# Changing a minibinder against an HK97 gp10 family phage protein

The target is an HK97 gp10 family phage protein from Burkholderiales.

Target sequence: MSRTEHVTGADEAARALRSVSDQLQRGRVLRNALAAGARLVRNAAQAAAPVLAKATKRRTPGLLRKSIKVRTSKRDKADGNVGVFVNVKPAQKSQRGAASPLDPYYWQWVEFGRSAGQTKRRVRTRKQLVRRVRSVRVGPMAAAGFLQAGARQLPAALQVITPAIARGVAKLNRRSSP

Starting binder sequence: ERRRREEERAREIARARAEEARRRALERARREFPGSIYALLINPLGNPVLDAGFFPGSLGPTLDLQ

Modelled complex:
């Protein structure tokens, strides 16, 4: 497998990127290029995400699809690298949980499926983070595999990333040339 | 000559450090971002390595965000 594929222009993009000595500018170009490719992945995942994101309970329609985001990795940036990922973004910490209409907490069951039966759920008491386990009856869910559908676009995303790097470098060269 | 060997050794060290950084980043991504489609570009000392993969989550600790 070749992640830096033999796509037309790959060698030119690599050479162009090496010509940029400023690590911050290189990082911006790379982040933007990875994000451009990641949008293909996100779009495919969104298209495959069930409109039935309300499959278990009445939830905001389309919340799951709307929660699929392109995100940048602050940890990889801190390490001097560039990381971009696509996943289901959880709600703000104060709005997380099965009771929240803004939190797509159920995304794992939609992606991987679930057998019917009973499962255990942590329950918080009021004002406390005291957690209790109780049995909760759940219905079955077929796996939609929407993130997997997005992942099938990785080869196409790589085809987008290479020319986006070249374009980003060209923009930097035009701006440094008054 | 002796300078050439020193330069080759330096490149080998840089490659080894880049590979270890890549391994650590991918392992971290599996734990912290289950269910992510992740693209990582390592850019140590000249030759960036693009790596991409899908890290399907398990029904583990991430279900306990509640």
């Amino acid at each position: 497998m070749s992640r830096t594929e033999h796509v037309t222009g790959a060698d030119e993009a690599a050479r162009a990127l090496r010509s940029v000595s400023d690590q911050l500018q290189r990082g911006r170009v790379l982040r933007n290029a990875l994000a451009a490719g990641a949008r293909l992945v996100r779009n495919a995942a969104q298209a495959a995400a069930p409109v039935l994101a309300k499959a278990t309970k009445r939830r905001t329609p389309g919340l799951l699809r709307k929660s699929i985001k392109v995100r940048t990795s602050k940890r990889d940036k801190a390490d001097g690298n560039v990381g971009v990922f696509v996943n289901v973004k959880p709600a703000q910490k104060s709005q997380r949980g099965a009771a929240s209409p803004l939190d797509p907490y159920y995304w794992q069951w939609v992606e991987f499926g679930r057998s019917a039966g009973q499962t255990k759920r942590r329950v918080r008491t009021r004002k406390q983070l005291v957690r209790r386990v109780r049995s909760v009856r759940v219905g079955p869910m077929a796996a939609a595999g929407f993130l997997q559908a997005g992942a099938r676009q990785l080869p196409a995303a790589l085809q987008v990333i290479t020319p986006a790097i070249a374009r980003g470098v060209a923009k930097l060269n035009r701006r440094s040339s008054p | 000559e002796r300078r050439r060997r020193e330069e080759e050794r330096a490149r080998e060290i840089a490659r080894a450090r880049a590979e270890e950084a890549r391994r650590r980043a991918l392992e971290r991504a599996r734990r912290e971002f289950p269910g992510s489609i992740y693209a990582l570009l390592i850019n140590p000392l000249g030759n960036p390595v693009l790596d991409a993969g899908f890290f399907p989550g398990s029904l583990g600790p991430t279900l306990d965000l509640q």

All structures and outcomes here are computed predictions, not laboratory measurements.

## Trial 1: Leu40Gln and Gln66Leu

Q: What do Leu40Gln, in the binder's first strand, and Gln66Leu, at its tail, do?

A: Predicted binding stays about the same. Neither version can be placed reliably on the target, so contacts offer no explanation. The starting design remains the reference, the best design so far.

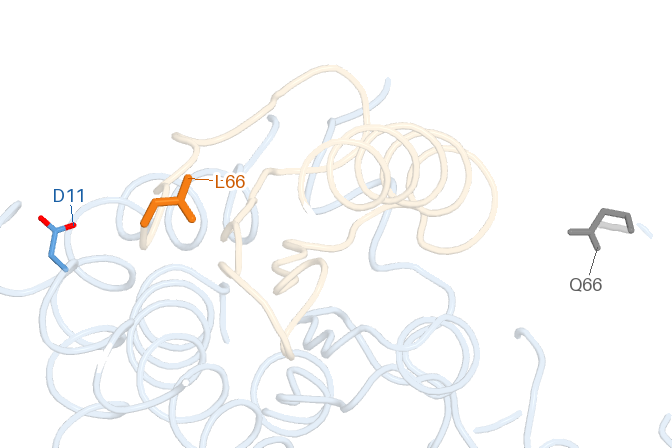
Gln66Leu near target Asp11, with the old binder laid onto the new pose; in close-ups, old side chains are gray, new ones orange and target residues blue. These views use one predicted model apiece and draw its polar contacts as dashes; the text counts only contacts that most of the models share.

## Trial 2: Ala25Arg and Ala39Leu

Q: How does the binder fare with Ala25Arg in its helix and Ala39Leu in its first strand?

A: The pair is predicted to boost binding, and both changes enter the reference. A credible pose appears, with binder Leu39 nestled against target Leu34, Ala38, Val84 and Leu154 and hydrogen-bonded to Val84, backbone to backbone. Binder Arg25 finds no lasting partner. Leucine plausibly fills this hydrophobic patch better than alanine, though neither change is tested alone.

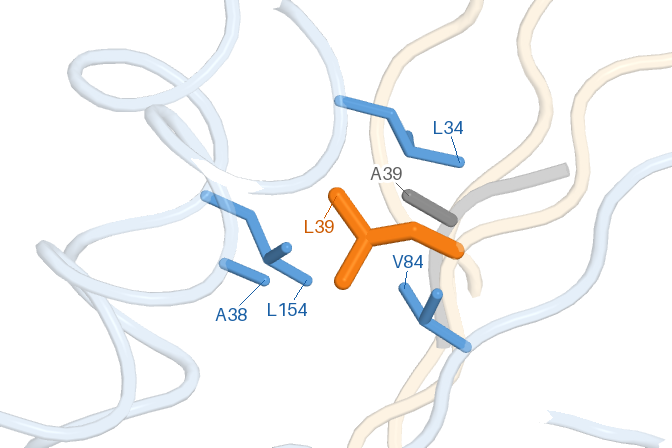
Ala39Leu with target Leu34, Ala38, Val84 and Leu154.

## Trial 3: Tyr38Trp and Pro44Gln

Q: What follows from Tyr38Trp in the first strand and Pro44Gln in the loop after it?

A: This variant is predicted to bind more weakly and is set aside. In the reference, binder Tyr38 hydrogen-bonds to target Asp76 and rests on Phe85, while binder Pro44 grazes target Arg26, Leu30, Gly80 and Asn81. The new pose is unreliable. A bulkier ring or a looser loop could be responsible.

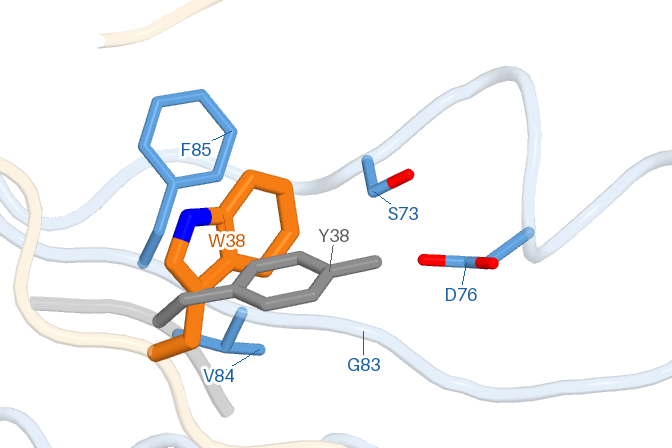
Tyr38Trp with target Ser73, Asp76, Gly83, Val84 and Phe85.

## Trial 4: Phe33Pro

Q: What does Phe33Pro do in the loop following the binder's helix?

A: It leaves predicted binding essentially unchanged and is not kept. Binder Phe33 lies against target Phe85, whereas proline only brushes target Asn87. As the pose moves, binder Leu39 gains target Gly37, binder Arg31 nears the like-charged target Arg75, and binder Tyr38 loses its hydrogen bond to target Asp76. The aromatic ring at 33 seems dispensable.

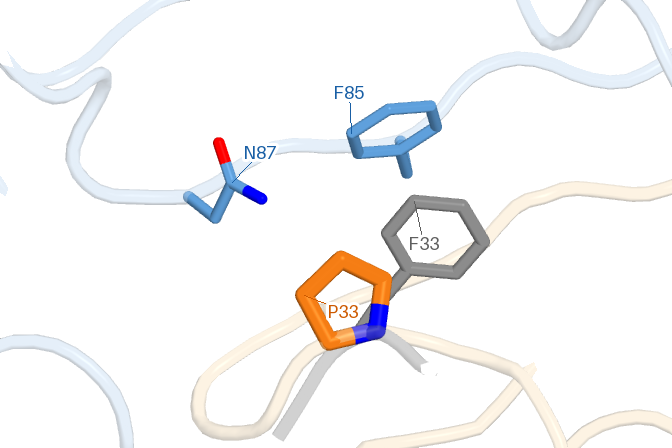
Phe33Pro with target Phe85 and Asn87.

## Trial 5: Leu41Thr and Pro56Ile

Q: What is the effect of Leu41Thr in the first strand with Pro56Ile in a later loop?

A: Together they are predicted to diminish binding, so both are dropped. Binder Leu41 touches target Leu30 and pairs its backbone with Val82, and binder Pro56 sits against target Phe112. The variant has no dependable pose. Small, polar threonine may cover Leu30 poorly, but the loss of proline could matter too.

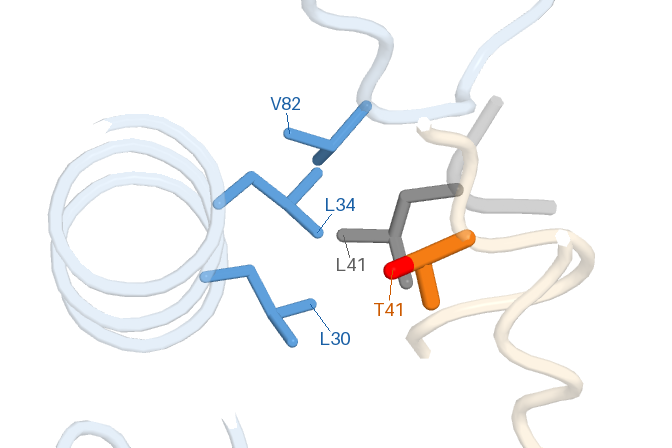
Leu41Thr with target Leu30, Leu34 and Val82.

## Trial 6: Phe33Asn

Q: What happens with Phe33Asn in the loop after the helix?

A: The binder is predicted to bind much more tightly, and Asn33 joins the reference. Like phenylalanine, it contacts target Phe85. Elsewhere, binder Leu41 gains target Leu34, and binder Asn47 hydrogen-bonds to target Arg18. Asparagine often suits turns and may help position the following strand, although the local contacts do not explain so large a gain.

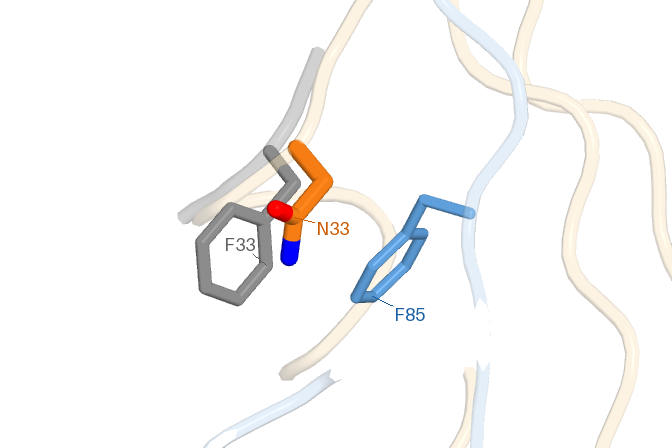
Phe33Asn with target Phe85.

## Trial 7: Asn33Asp

Q: How does Asn33Asp, at the same loop position, compare?

A: Aspartate is predicted to diminish binding, so Asn33 stays. The residue loses its hold on target Phe85, and in the altered pose binder Tyr38 parts from target Asp76 and Phe85, though binder Leu39 gains target Ile161. Since aspartate and asparagine are similar in shape, the negative charge is the likely difficulty beside this aromatic surface.

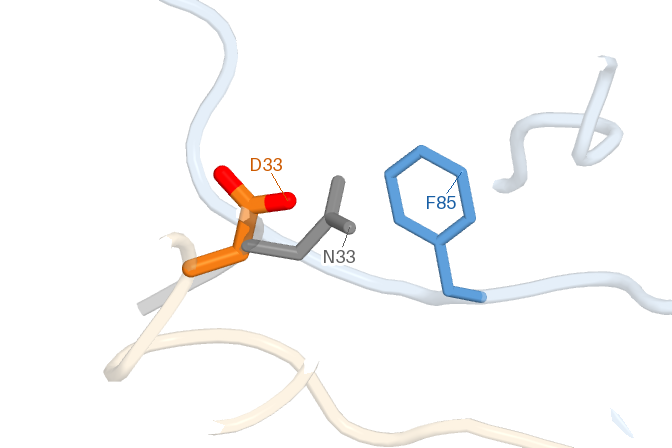
Asn33Asp with target Phe85.

## Trial 8: Val49Ala and Leu63Glu

Q: What comes of Val49Ala in the second strand and Leu63Glu in the third?

A: The design is predicted to bind more weakly, and neither change is retained. Binder position 49 has no stable target contact either way, while position 63 trades a glancing contact with target Trp109 for one with Arg121. The binder moves, separating its Tyr38 from target Asp76 and Phe85. Removing hydrophobic side chains might unsettle the binder's own sheet.

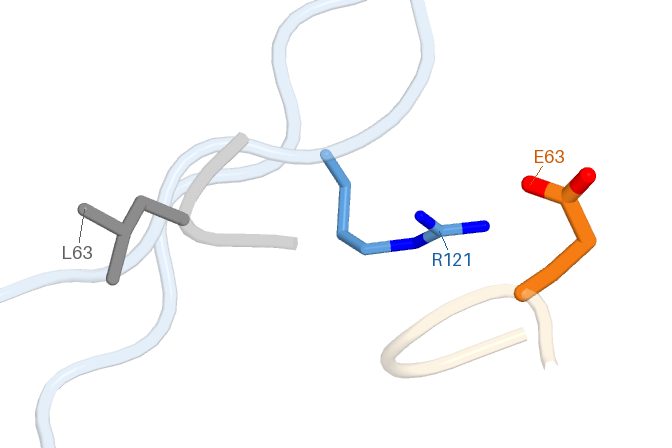
Leu63Glu near target Arg121, with the old binder laid onto the new pose.

## Trial 9: Leu40Trp, Gly60His and Pro61Leu

Q: What results from Leu40Trp in the first strand plus Gly60His and Pro61Leu in the third?

A: The combination is predicted to diminish binding and is discarded. Binder Leu40 touches target Asp76; Trp40 hydrogen-bonds to it and reaches Gly83 and Phe85. At 60 and 61, the reference only grazes target Gln108. Now binder His60 and Thr62 pair with the backbone at the target's N-terminus, and binder Leu61 meets target Arg3, Leu154, Pro155 and Leu158.

The shifted pose also links binder Arg25 to target Asp76 but breaks the bond from binder Asn47 to target Arg18. These mostly added contacts do not explain the decline.

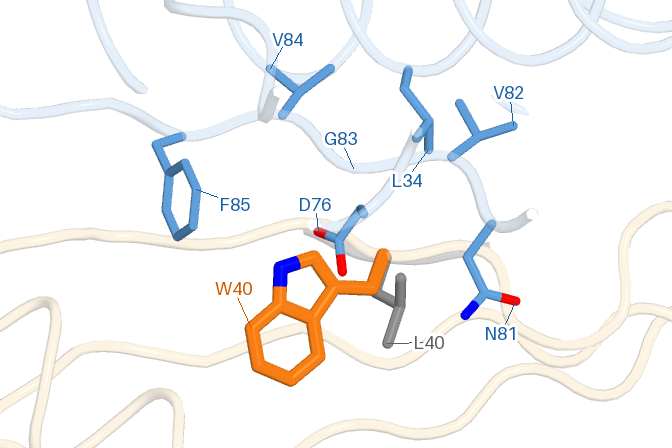
Leu40Trp with target Leu34, Asp76, Asn81, Val82, Gly83, Val84 and Phe85.

## Trial 10: Leu41Phe

Q: What does Leu41Phe do in the first strand?

A: With phenylalanine the binder is predicted to bind more weakly, so Leu41 remains. The new residue keeps target Leu30 and the backbone bond to Val82 but exchanges Leu34 for Ile165. The pose shifts, pulling binder Pro44 from target Gly80 and binder Asn47 from target Arg18. A rigid ring probably fits here less well than leucine.

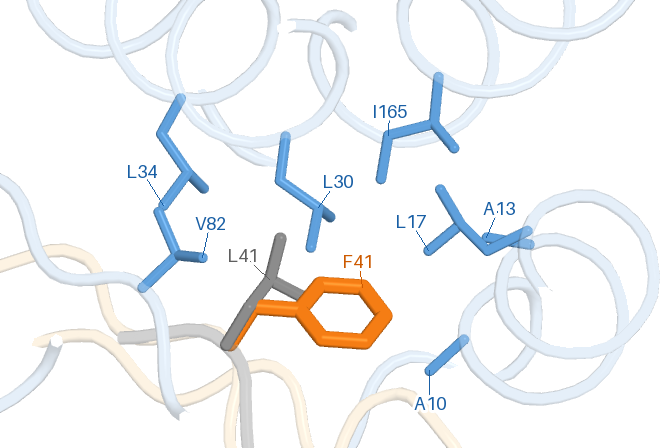
Leu41Phe with target Ala10, Ala13, Leu17, Leu30, Leu34, Val82 and Ile165.

## Trial 11: Ile42Phe

Q: And Ile42Phe, one position along the strand?

A: This change is predicted to boost binding and is carried forward. Either residue only skims target Asn81, so the benefit is probably indirect. In the new pose, binder Arg25 forms a salt bridge with target Asp76 and lies against Arg75 despite their like charges. Binder Ser36 leaves target Phe85, and binder Tyr38 lets go of target Asp76.

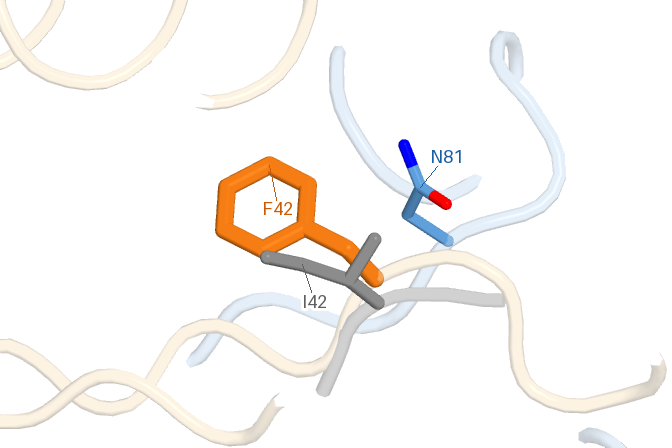
Ile42Phe with target Asn81.

## Trial 12: Leu40Trp and Leu45Pro

Q: How do Leu40Trp in the first strand and Leu45Pro in the next loop fare?

A: They are predicted to diminish binding sharply, and the reference stands. Binder Leu40 fits against target Gly83, but Trp40 makes only glancing contacts. Binder Leu45 touches target Arg26 and makes a backbone hydrogen bond to Arg18; proline does neither. Binder Ile37, Asn43 and Pro44 lose contacts with target Val86, Asn81 and Leu30, respectively. New bonds from binder Arg28 and Tyr38 to target Asp79 and Asp76 apparently cannot compensate.

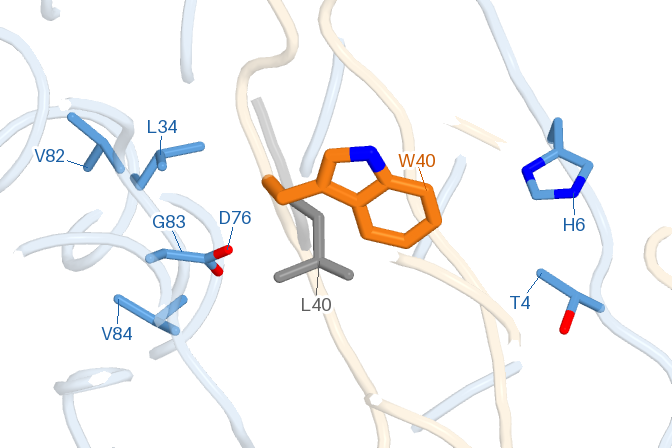
Leu40Trp with target Thr4, His6, Leu34, Asp76, Val82, Gly83 and Val84.

## Trial 13: Leu40Trp

Q: What does Leu40Trp do alone?

A: The binder is again predicted to bind far more weakly, so Leu40 is kept. Close contact with target Gly83 gives way to light touches on Leu34, Asp76, Val82 and Gly83. Binder Ile37 loses target Val86 and binder Arg25 leaves target Arg75, though binder Tyr38 regains its bond to target Asp76. Tryptophan seems too bulky for this seat, and causes a large predicted loss even without Leu45Pro.

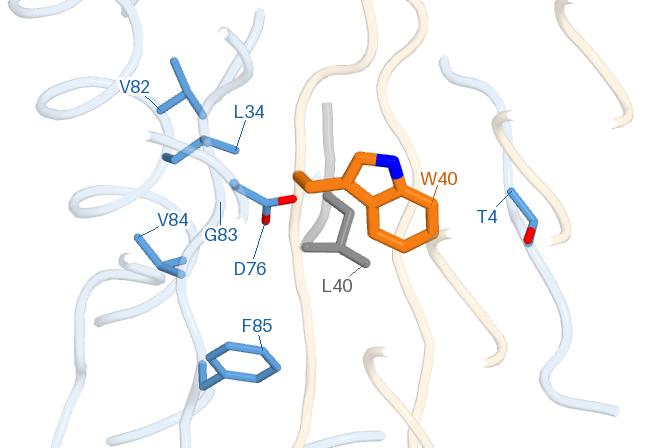
Leu40Trp with target Thr4, Leu34, Asp76, Val82, Gly83, Val84 and Phe85.

## Trial 14: Arg28Phe, Asn33Phe and Asn43Gly

Q: What follows from Arg28Phe in the helix with Asn33Phe and Asn43Gly in the loops?

A: Much weaker binding is predicted, and none is kept. In the reference, binder Arg28 lies near target Arg75, binder Asn33 contacts target Phe85, and binder Asn43 makes a backbone hydrogen bond to target Asn81. The variant cannot be placed with confidence. Undoing the change from trial 6 probably contributes, but the other two may as well.

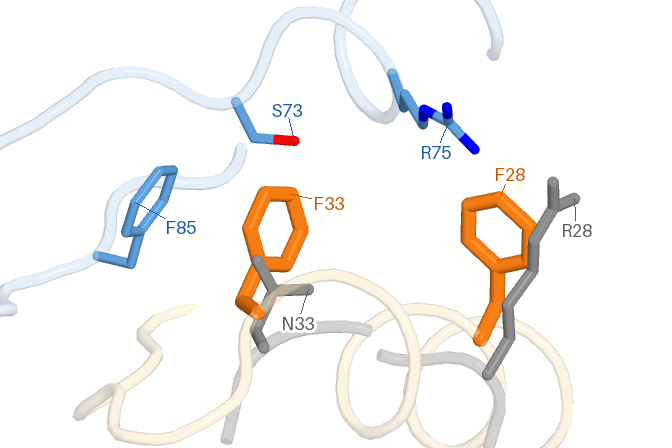
Asn33Phe and Arg28Phe with target Ser73, Arg75 and Phe85.

## Trial 15: Leu45Met, Pro61Leu and Gln66Gly

Q: What comes of Leu45Met in a loop, Pro61Leu in the third strand and Gln66Gly at the tail?

A: The trio is predicted to boost binding and becomes the reference. Binder Met45 keeps target Arg26 and adds Gln23, without leucine's bond to Arg18. Binder Pro61 merely grazes target Thr119, whereas Leu61 settles against target Arg3, Glu5, Leu154, Pro155 and Leu158. Binder Gly66 brushes target Ala14 and Arg18, where glutamine had no steady partner.

As the pose adjusts, binder Gly60 pairs with the backbone of target Met1 and binder Leu41 gains target Leu34, while binder Leu39 loses target Leu154. Replacing proline plausibly helps the third strand pair with the target, but no change can take sole credit: Leu61 also appears in the discarded design of trial 9.

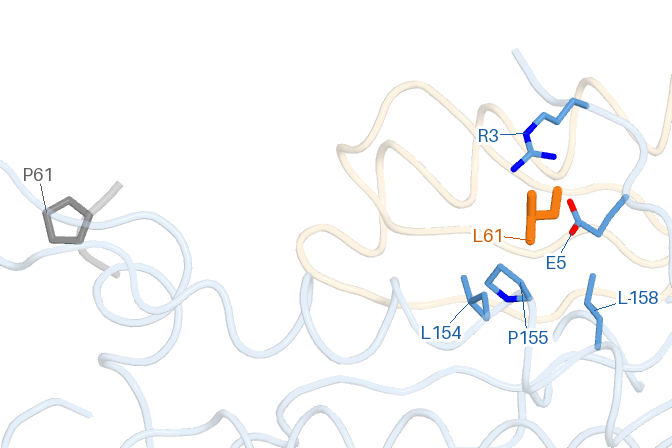
Pro61Leu with target Arg3, Glu5, Leu154, Pro155 and Leu158, with the old binder laid onto the new pose.

## The final design

The best design overall carries Ala25Arg, Phe33Asn, Ala39Leu, Ile42Phe, Leu45Met, Pro61Leu and Gln66Gly. It has a confidently modelled interface and is predicted to bind far more tightly than the start.

Final binder sequence: ERRRREEERAREIARARAEEARRRRLERARRENPGSIYLLLFNPMGNPVLDAGFFPGSLGLTLDLG

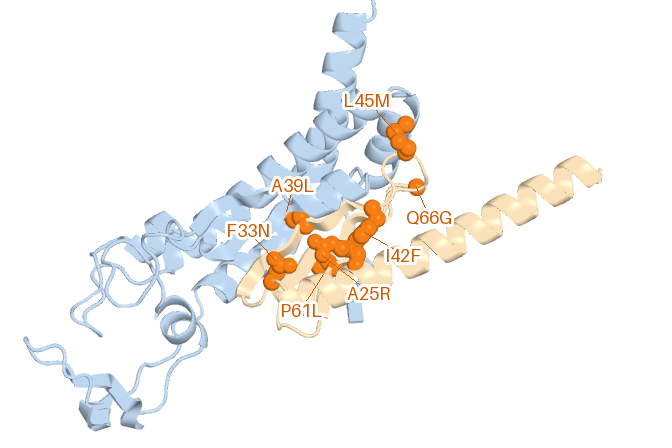
The whole final complex, with the target pale blue, the binder pale orange and side chains that differ from the start as orange spheres.

## What this target wants from a binder

The predictions favor backbone pairing along two target strands. Binder Ile37, Leu39 and Leu41 pair with target Val86, Val84 and Val82, while binder Ser58, Gly60 and Thr62 bond to the stretch from target Met1 to Glu5.

They also favor hydrophobic side chains against the target's helices: aliphatic ones at binder positions 37, 39 and 41 for target Val41, Ala38, Leu34 and Leu30, and binder Leu50, Ala52, Phe54 and Leu61 for the surface from target Leu147 to Ile161. Around this core, the preferred design has neutral Asn33 and aromatic Tyr38 against target Phe85, Arg25 beside target Asp76, and Phe42, whose role seems indirect.

The predictions argue against tryptophan at binder position 40, phenylalanine at 41, and aspartate or phenylalanine in place of Asn33. Changes discarded only in combination remain uncertain individually, and extra contacts alone do not guarantee tighter predicted binding.